Mutating a minibinder against TerB

The target is the tellurite resistance protein TerB from Bacteroidales: MIMTKKELYLKTVFCCIACDGDIAEEEIHLIRELGTKDKLFNDMDTERYINAWINEINKRGSMFLQNYLNEIATEDLNEKEQLLLVSLAFNAIEADNRIEYSEVKFFKKIRSRLSISDETILGKFPNKEDFLLPDLKVTELPMWDENIQFNQITIPTHGN

The starting binder is a 93-residue helical miniprotein: SRHIQLNYYMQYIKEGGVKTPEAVEAFIEYIDAVMKRFPKSTIEALIEMAELLIEWIEELKKDEEYREEYEKLGKEAEALLEELKAKNEELNQ

The binder's first two helices lay across a mixed surface on TerB. One side was a helix bearing Y101, V104, K105 and K108. The other ran from acidic E129 and D130 into a long loop containing L133, P134, L136 and L141. Below, residues numbered 99 and up are the target's, and lower numbers are the binder's.

All structures and binding verdicts here come from computation, not experiment. Each design was built on the best one so far, called the parent.

1. R2Q/H3D/Y9V. R2 and H3 grazed D130, while Y9 rested on L136 and hydrogen-bonded to its backbone. TerB was predicted to be bound far worse than by the parent. V9 still touched L136 but could not make the bond, and D3 put a negative charge beside D130. Either could have hurt.

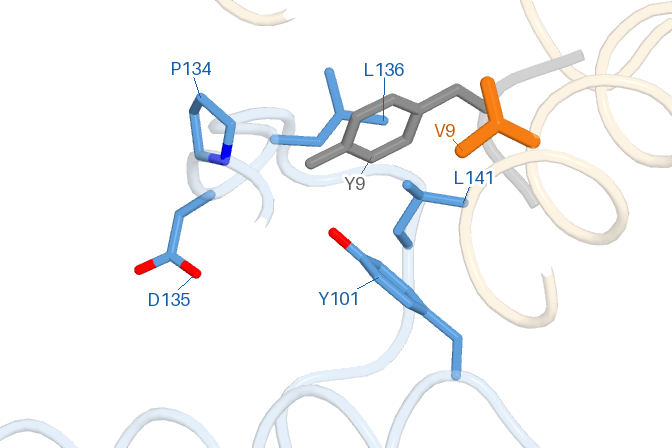
Y9V near Y101, P134 and L136, with the old side chain in gray, the new one in orange and target residues in blue. Only one of the repeated predictions is pictured each time, with dashes for its possible hydrogen bonds; some don't hold up in repeat predictions, and the text doesn't count them.

2. L6F/Y9V/Y12N. L6 lay against L133, Y9 against L136, and Y12 against E140 and L141, with a hydrogen bond to the E140 backbone. This variant was expected to bind far less avidly than the parent. No reliable pose emerged, so removing two aromatic rings from the interface is only a plausible explanation.

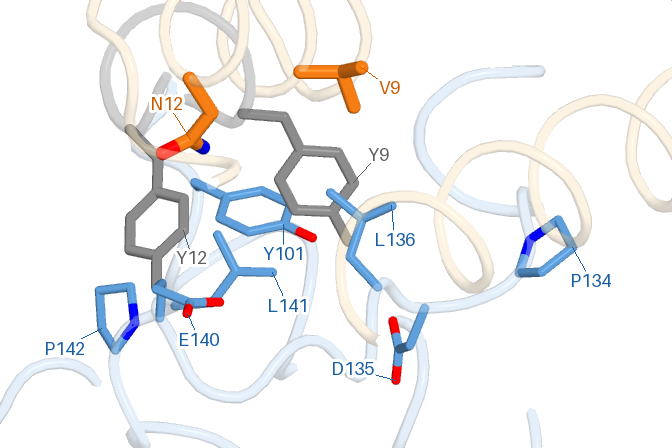
Y9V and Y12N with L136, E140 and L141.

3. Y9I/Y30I. Both tyrosines hydrogen-bonded to the target loop's backbone, and Y30 covered P134, D135 and L136. Predicted binding was much lower. The isoleucines kept some nonpolar contact, but both bonds and the D135 contact disappeared. Short branched side chains probably covered this loop less well than rings.

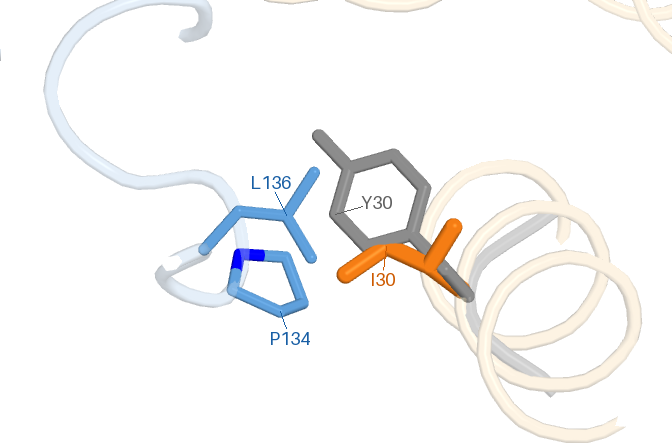
Y30I with P134 and L136, the old binder overlaid on the new pose.

4. Y8S/Y9F/Y12F. Y8 leaned on Y101, and the other two tyrosines bonded to the loop backbone. As modelled, TerB was bound worse than by the parent. S8 still met Y101, F12 kept its neighbors, and F9 reached Y101, L136 and L141, but both bonds were gone. The drop was milder than in the earlier Y9 designs, perhaps because a ring remained.

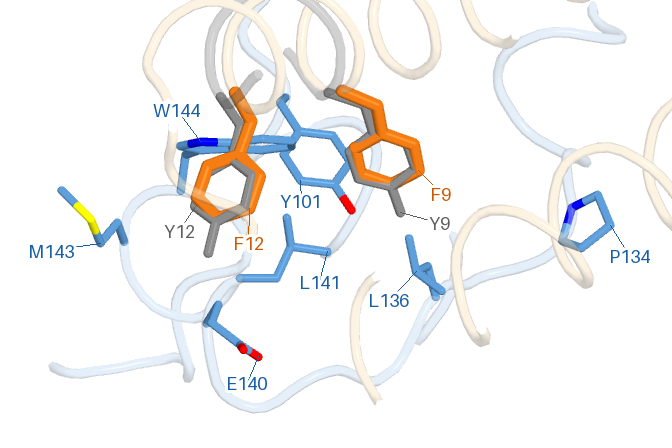
Y9F and Y12F with Y101, L136, E140 and L141.

5. R2L/F27I/F38L. R2 brushed D130, F27 touched L136, and F38 sat among E129, L132 and L133. The variant was expected to bind less avidly than the parent. I27 held on to L136, but L38 no longer reached L132, suggesting that this spot needed the larger side chain.

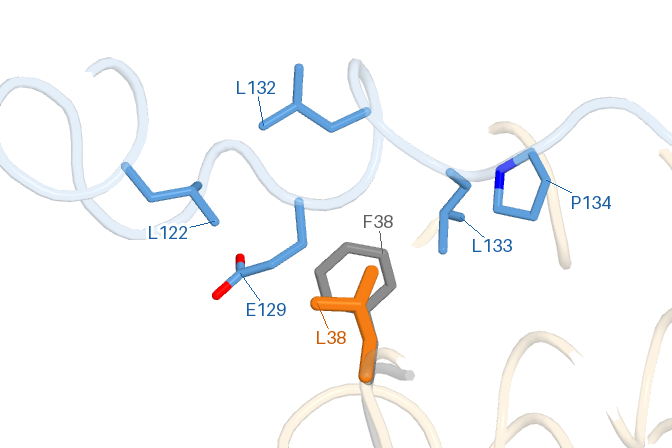
F38L with E129, L132 and L133.

6. R2Y/Y9S/A26V. Y9 was firmly engaged with L136, whereas R2 only skimmed D130, and A26 skimmed L136 and V138. Computed binding fell sharply, with no dependable pose. Losing the Y9 ring would fit the earlier results, though the other mutations may have contributed.

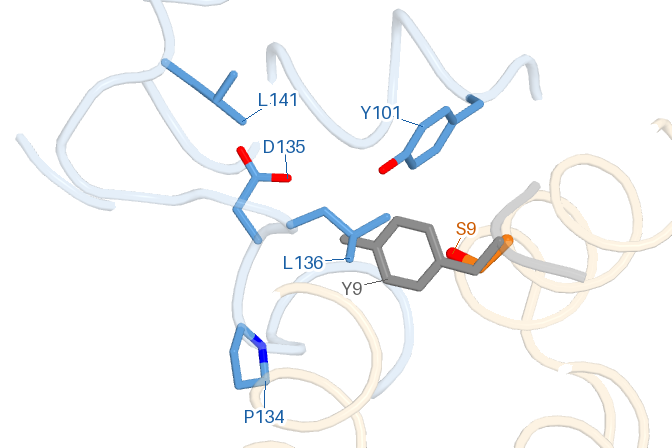
Y9S with Y101, L136 and L141.

7. Q5F/Y12F/Y30L. Q5 touched Y101 and L133 and hydrogen-bonded to K108 and the P134 backbone. Y12 and Y30 also bonded to the loop. TerB was predicted to be held far more weakly than by the parent. F5 spread over Y101, V104, K108 and L133, but all those side-chain hydrogen bonds vanished, and I4 slipped off Y101 and V104. The added bulk apparently did not compensate.

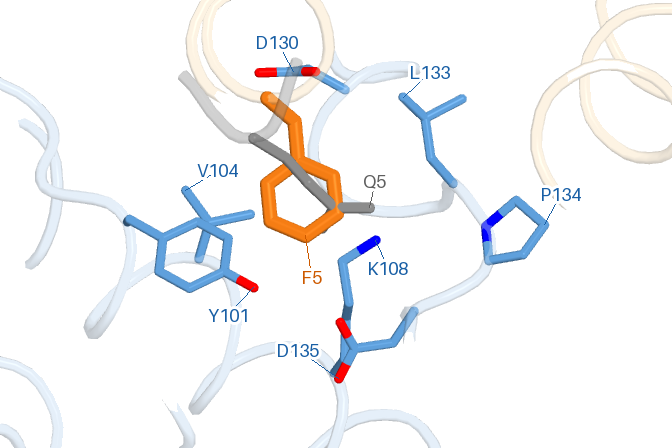
Q5F with Y101, V104, K108 and L133.

8. H3N/W56R. H3 had only a glancing contact with D130, and W56, in the third helix, had no lasting contact with TerB. The variant was predicted to bind more avidly than the parent. N3 made a backbone hydrogen bond with D130, while R56 stayed clear of the target. That bond is the visible explanation, but an indirect effect of R56 remains possible. This became the parent.

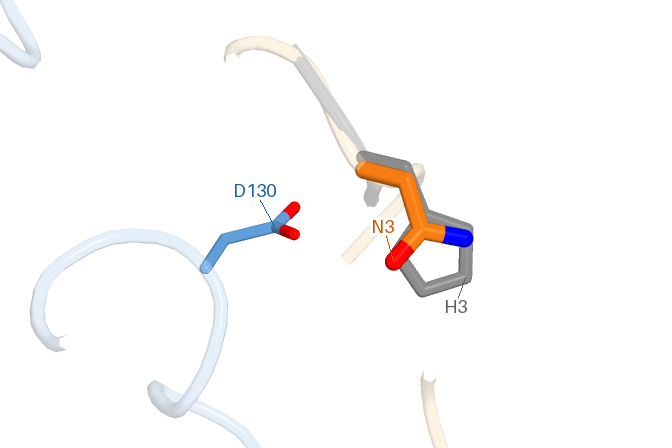
H3N beside D130.

9. L6I/A33E/E64P. L6 rested on L133, and neither A33 nor E64 touched the target consistently. Predicted binding rose. I6 kept L133, E33 and F38 reached P134, and S41 gained a hydrogen bond to E129, although Y30 lost its bond to P134. P64 remained off the interface. Broader coverage of the loop may have helped, and all three mutations were carried forward.

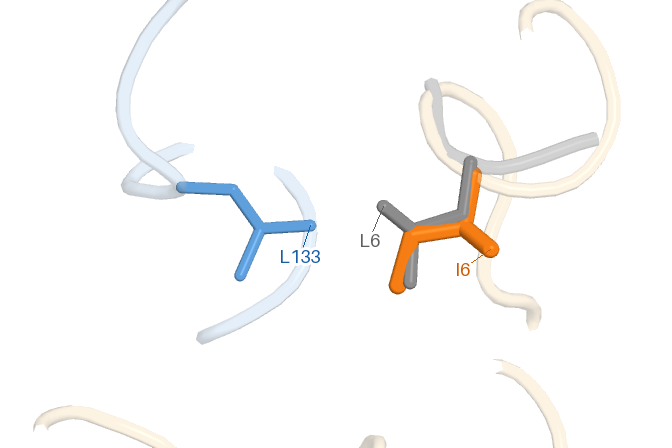
L6I against L133.

10. A23L/R37Y. A23 lay at the fringe, by V138 and E140. R37, paired with E119 at the start, now formed a salt bridge with D118. TerB was expected to be bound worse than by the parent. L23 picked up V138, but Y37 found no stable partner and the S41 bond went too. A neutral ring was probably a poor substitute for a positive charge facing an acidic patch.

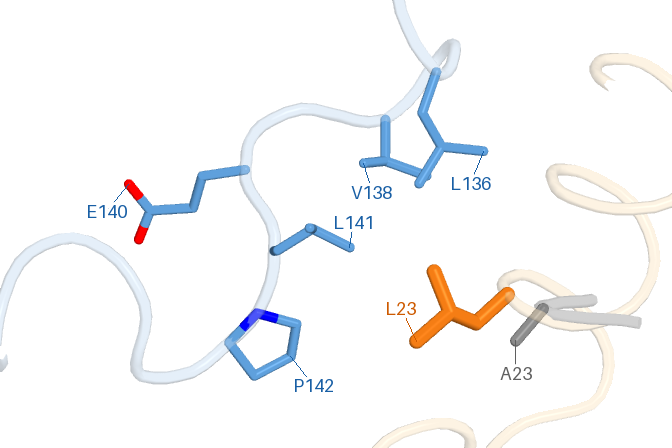
A23L with V138 and E140.

11. I6V/F38I/S41I. I6 contacted L133, F38 spanned E129 and L132 through P134, and S41 bonded to E129. This variant was predicted to bind much less avidly. V6 and I41 hardly reached their partners, and I38 lost L132 and P134. Packing thinned at all three positions, which likely outweighed a new bond from R37 to the L132 backbone.

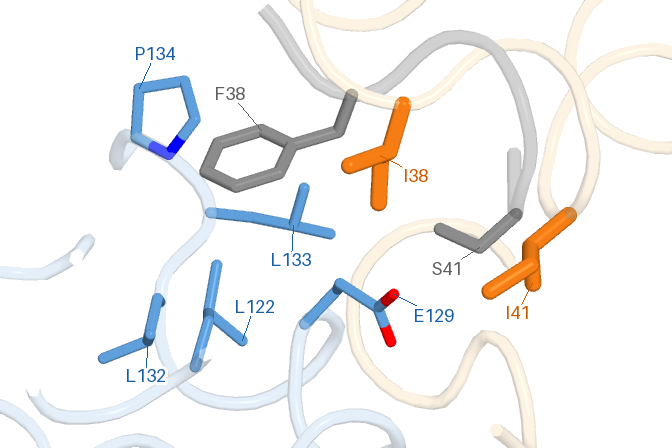
F38I and S41I with E129, L132, L133 and P134.

12. Q5E/S41V/K87E. Q5 hydrogen-bonded to K108 and the P134 backbone, S41 bonded to E129, and K87 had no regular target contact. Computed binding was higher. E5 lay along Y101 and V104 and formed salt bridges with both K105 and K108. V41 rested against E129, E87 stayed off the interface, and Y9 gave up its hydrogen bond. Charge pairing with the lysines is the likeliest reason for the gain, though it was not tested alone. This became the parent.

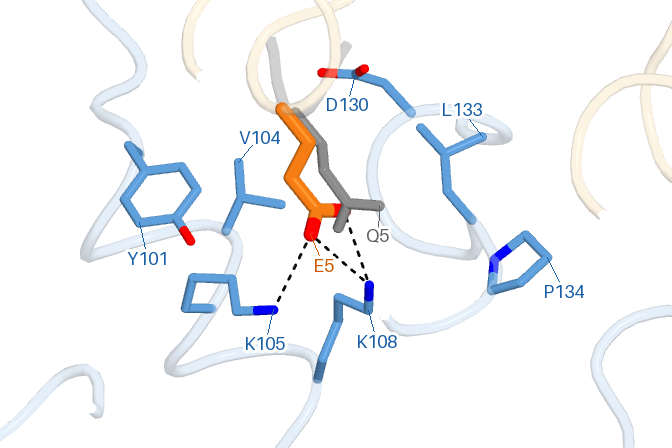
Q5E with Y101, V104, K105 and K108.

13. E5M/T20I. E5 bridged the two lysines, and T20 grazed E140. TerB was predicted to be bound far worse than by the parent. I20 remained peripheral, and M5 touched the same residues as E5 but without the salt bridges. Y9 and Y30 even regained their hydrogen bonds, so the missing charge looks like the main cost.

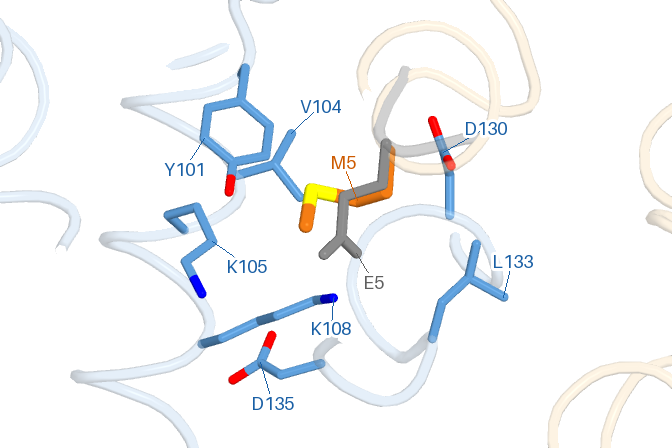
E5M with Y101, V104, K105 and K108.

14. Y8R/F27L/E33L. These positions touched Y101, L136 and P134, respectively. The variant was expected to bind about as well as the parent. Each replacement kept the same partner, suggesting that these contacts depended little on the exact side chain. The parent was retained.

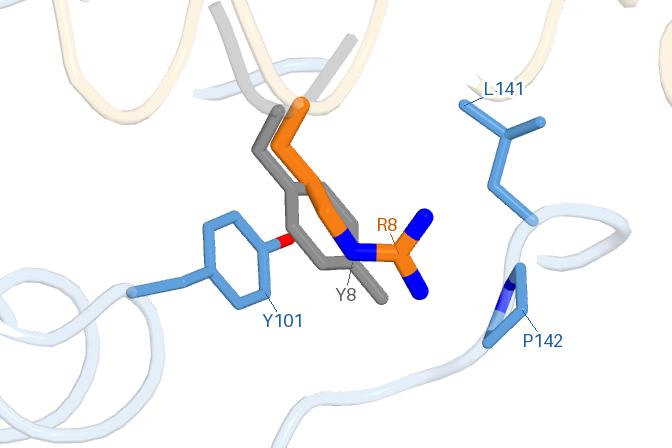
Y8R with Y101 and L141.

15. N3R/K19Y/F38D. N3 made its backbone bond with D130, K19 had no persistent contact, and F38 nestled among L122, E129, L132 and L133. Predicted binding was far lower, and no trustworthy pose was found. An aspartate amid leucines and next to E129 would be chemically unfavorable, but the blame could not be assigned.

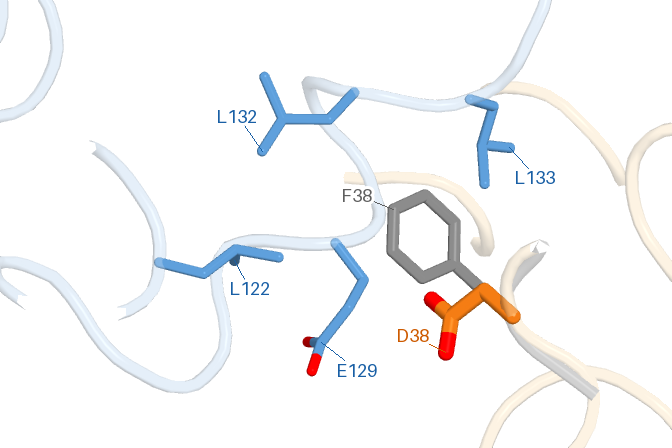
F38D with L122, E129, L132 and L133, the variant overlaid on the earlier design's pose.

16. E5Q/A23V. E5 paired with K105 and K108, while A23 skimmed V138 and E140. As modelled, TerB was bound less well than by the parent. V23 touched E140, and Q5 recovered its hydrogen bonds to K108 and the P134 backbone but left K105. Neutral hydrogen bonds seemed to replace the salt bridges only in part.

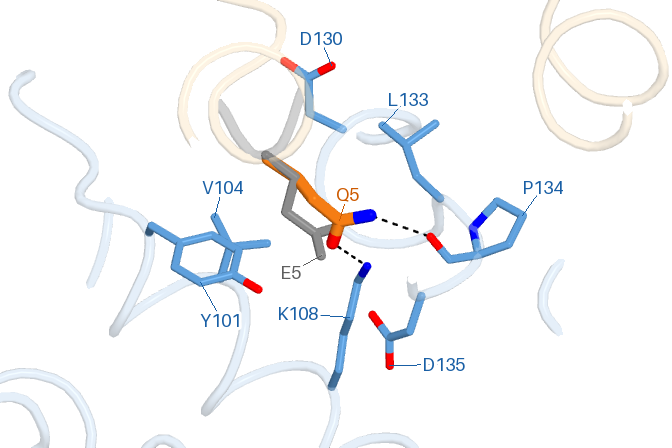
E5Q with Y101, K108 and P134.

17. E5D/Y8M/F38I. E5 held both lysines, Y8 leaned on Y101, and F38 filled its leucine-lined spot. The variant was expected to bind far less avidly. The shorter D5 reached K108 alone and sat near the like-charged D135. M8 kept Y101, but I38 lost L122 and L132. Reach probably mattered as well as charge, although the loss of F38 clouds the comparison.

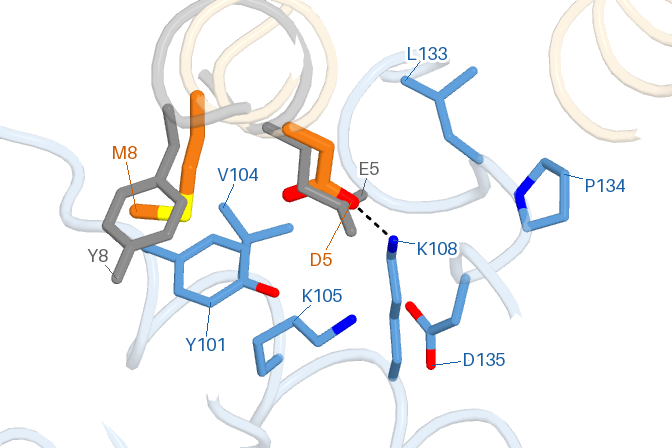
E5D and Y8M with Y101, K105, K108 and D135.

The best design overall was design 12, carrying H3N/Q5E/L6I/A33E/S41V/W56R/E64P/K87E. Its interface was modelled with confidence, and it was predicted to bind far better than the start: SRNIEINYYMQYIKEGGVKTPEAVEAFIEYIDEVMKRFPKVTIEALIEMAELLIERIEELKKDPEYREEYEKLGKEAEALLEELKAENEELNQ

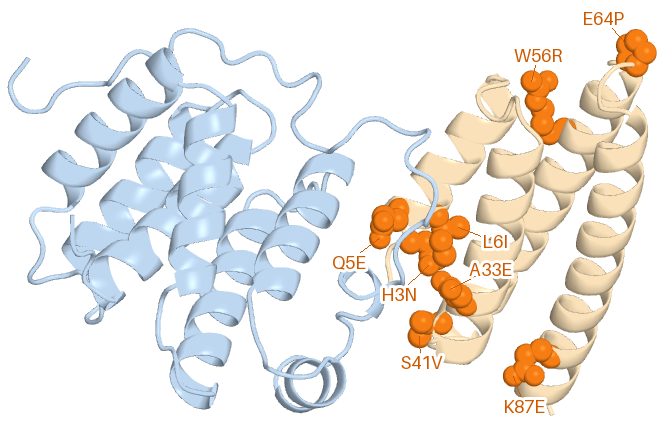
The final complex, with TerB in pale blue, the binder in pale orange and side chains that differ from the start as orange spheres.

Since mutations always came in groups, the lessons for single positions are inferences. The predictions favor glutamate at binder position 5, long enough to pair with both K105 and K108, and arginine at 37, facing D118 and E119. They favor a small neutral residue such as asparagine at 3, beside D130.

Around those polar contacts, the predictions favor broad nonpolar coverage: I4 on I99, Y101 and V104, isoleucine at 6 on L133, and phenylalanine at 38 among L122, L132 and L133. Tyrosines at 9, 12 and 30 covered the loop from D135 to L141, and their rings may matter more than their hydrogen bonds, which the best design lacked. Positions 8, 27 and 33 accepted some variety. The changes to avoid are shrinking the aromatics at 9, 12, 30 and 38, neutralizing or shortening E5, and placing acidic side chains against E129, D130 or D135.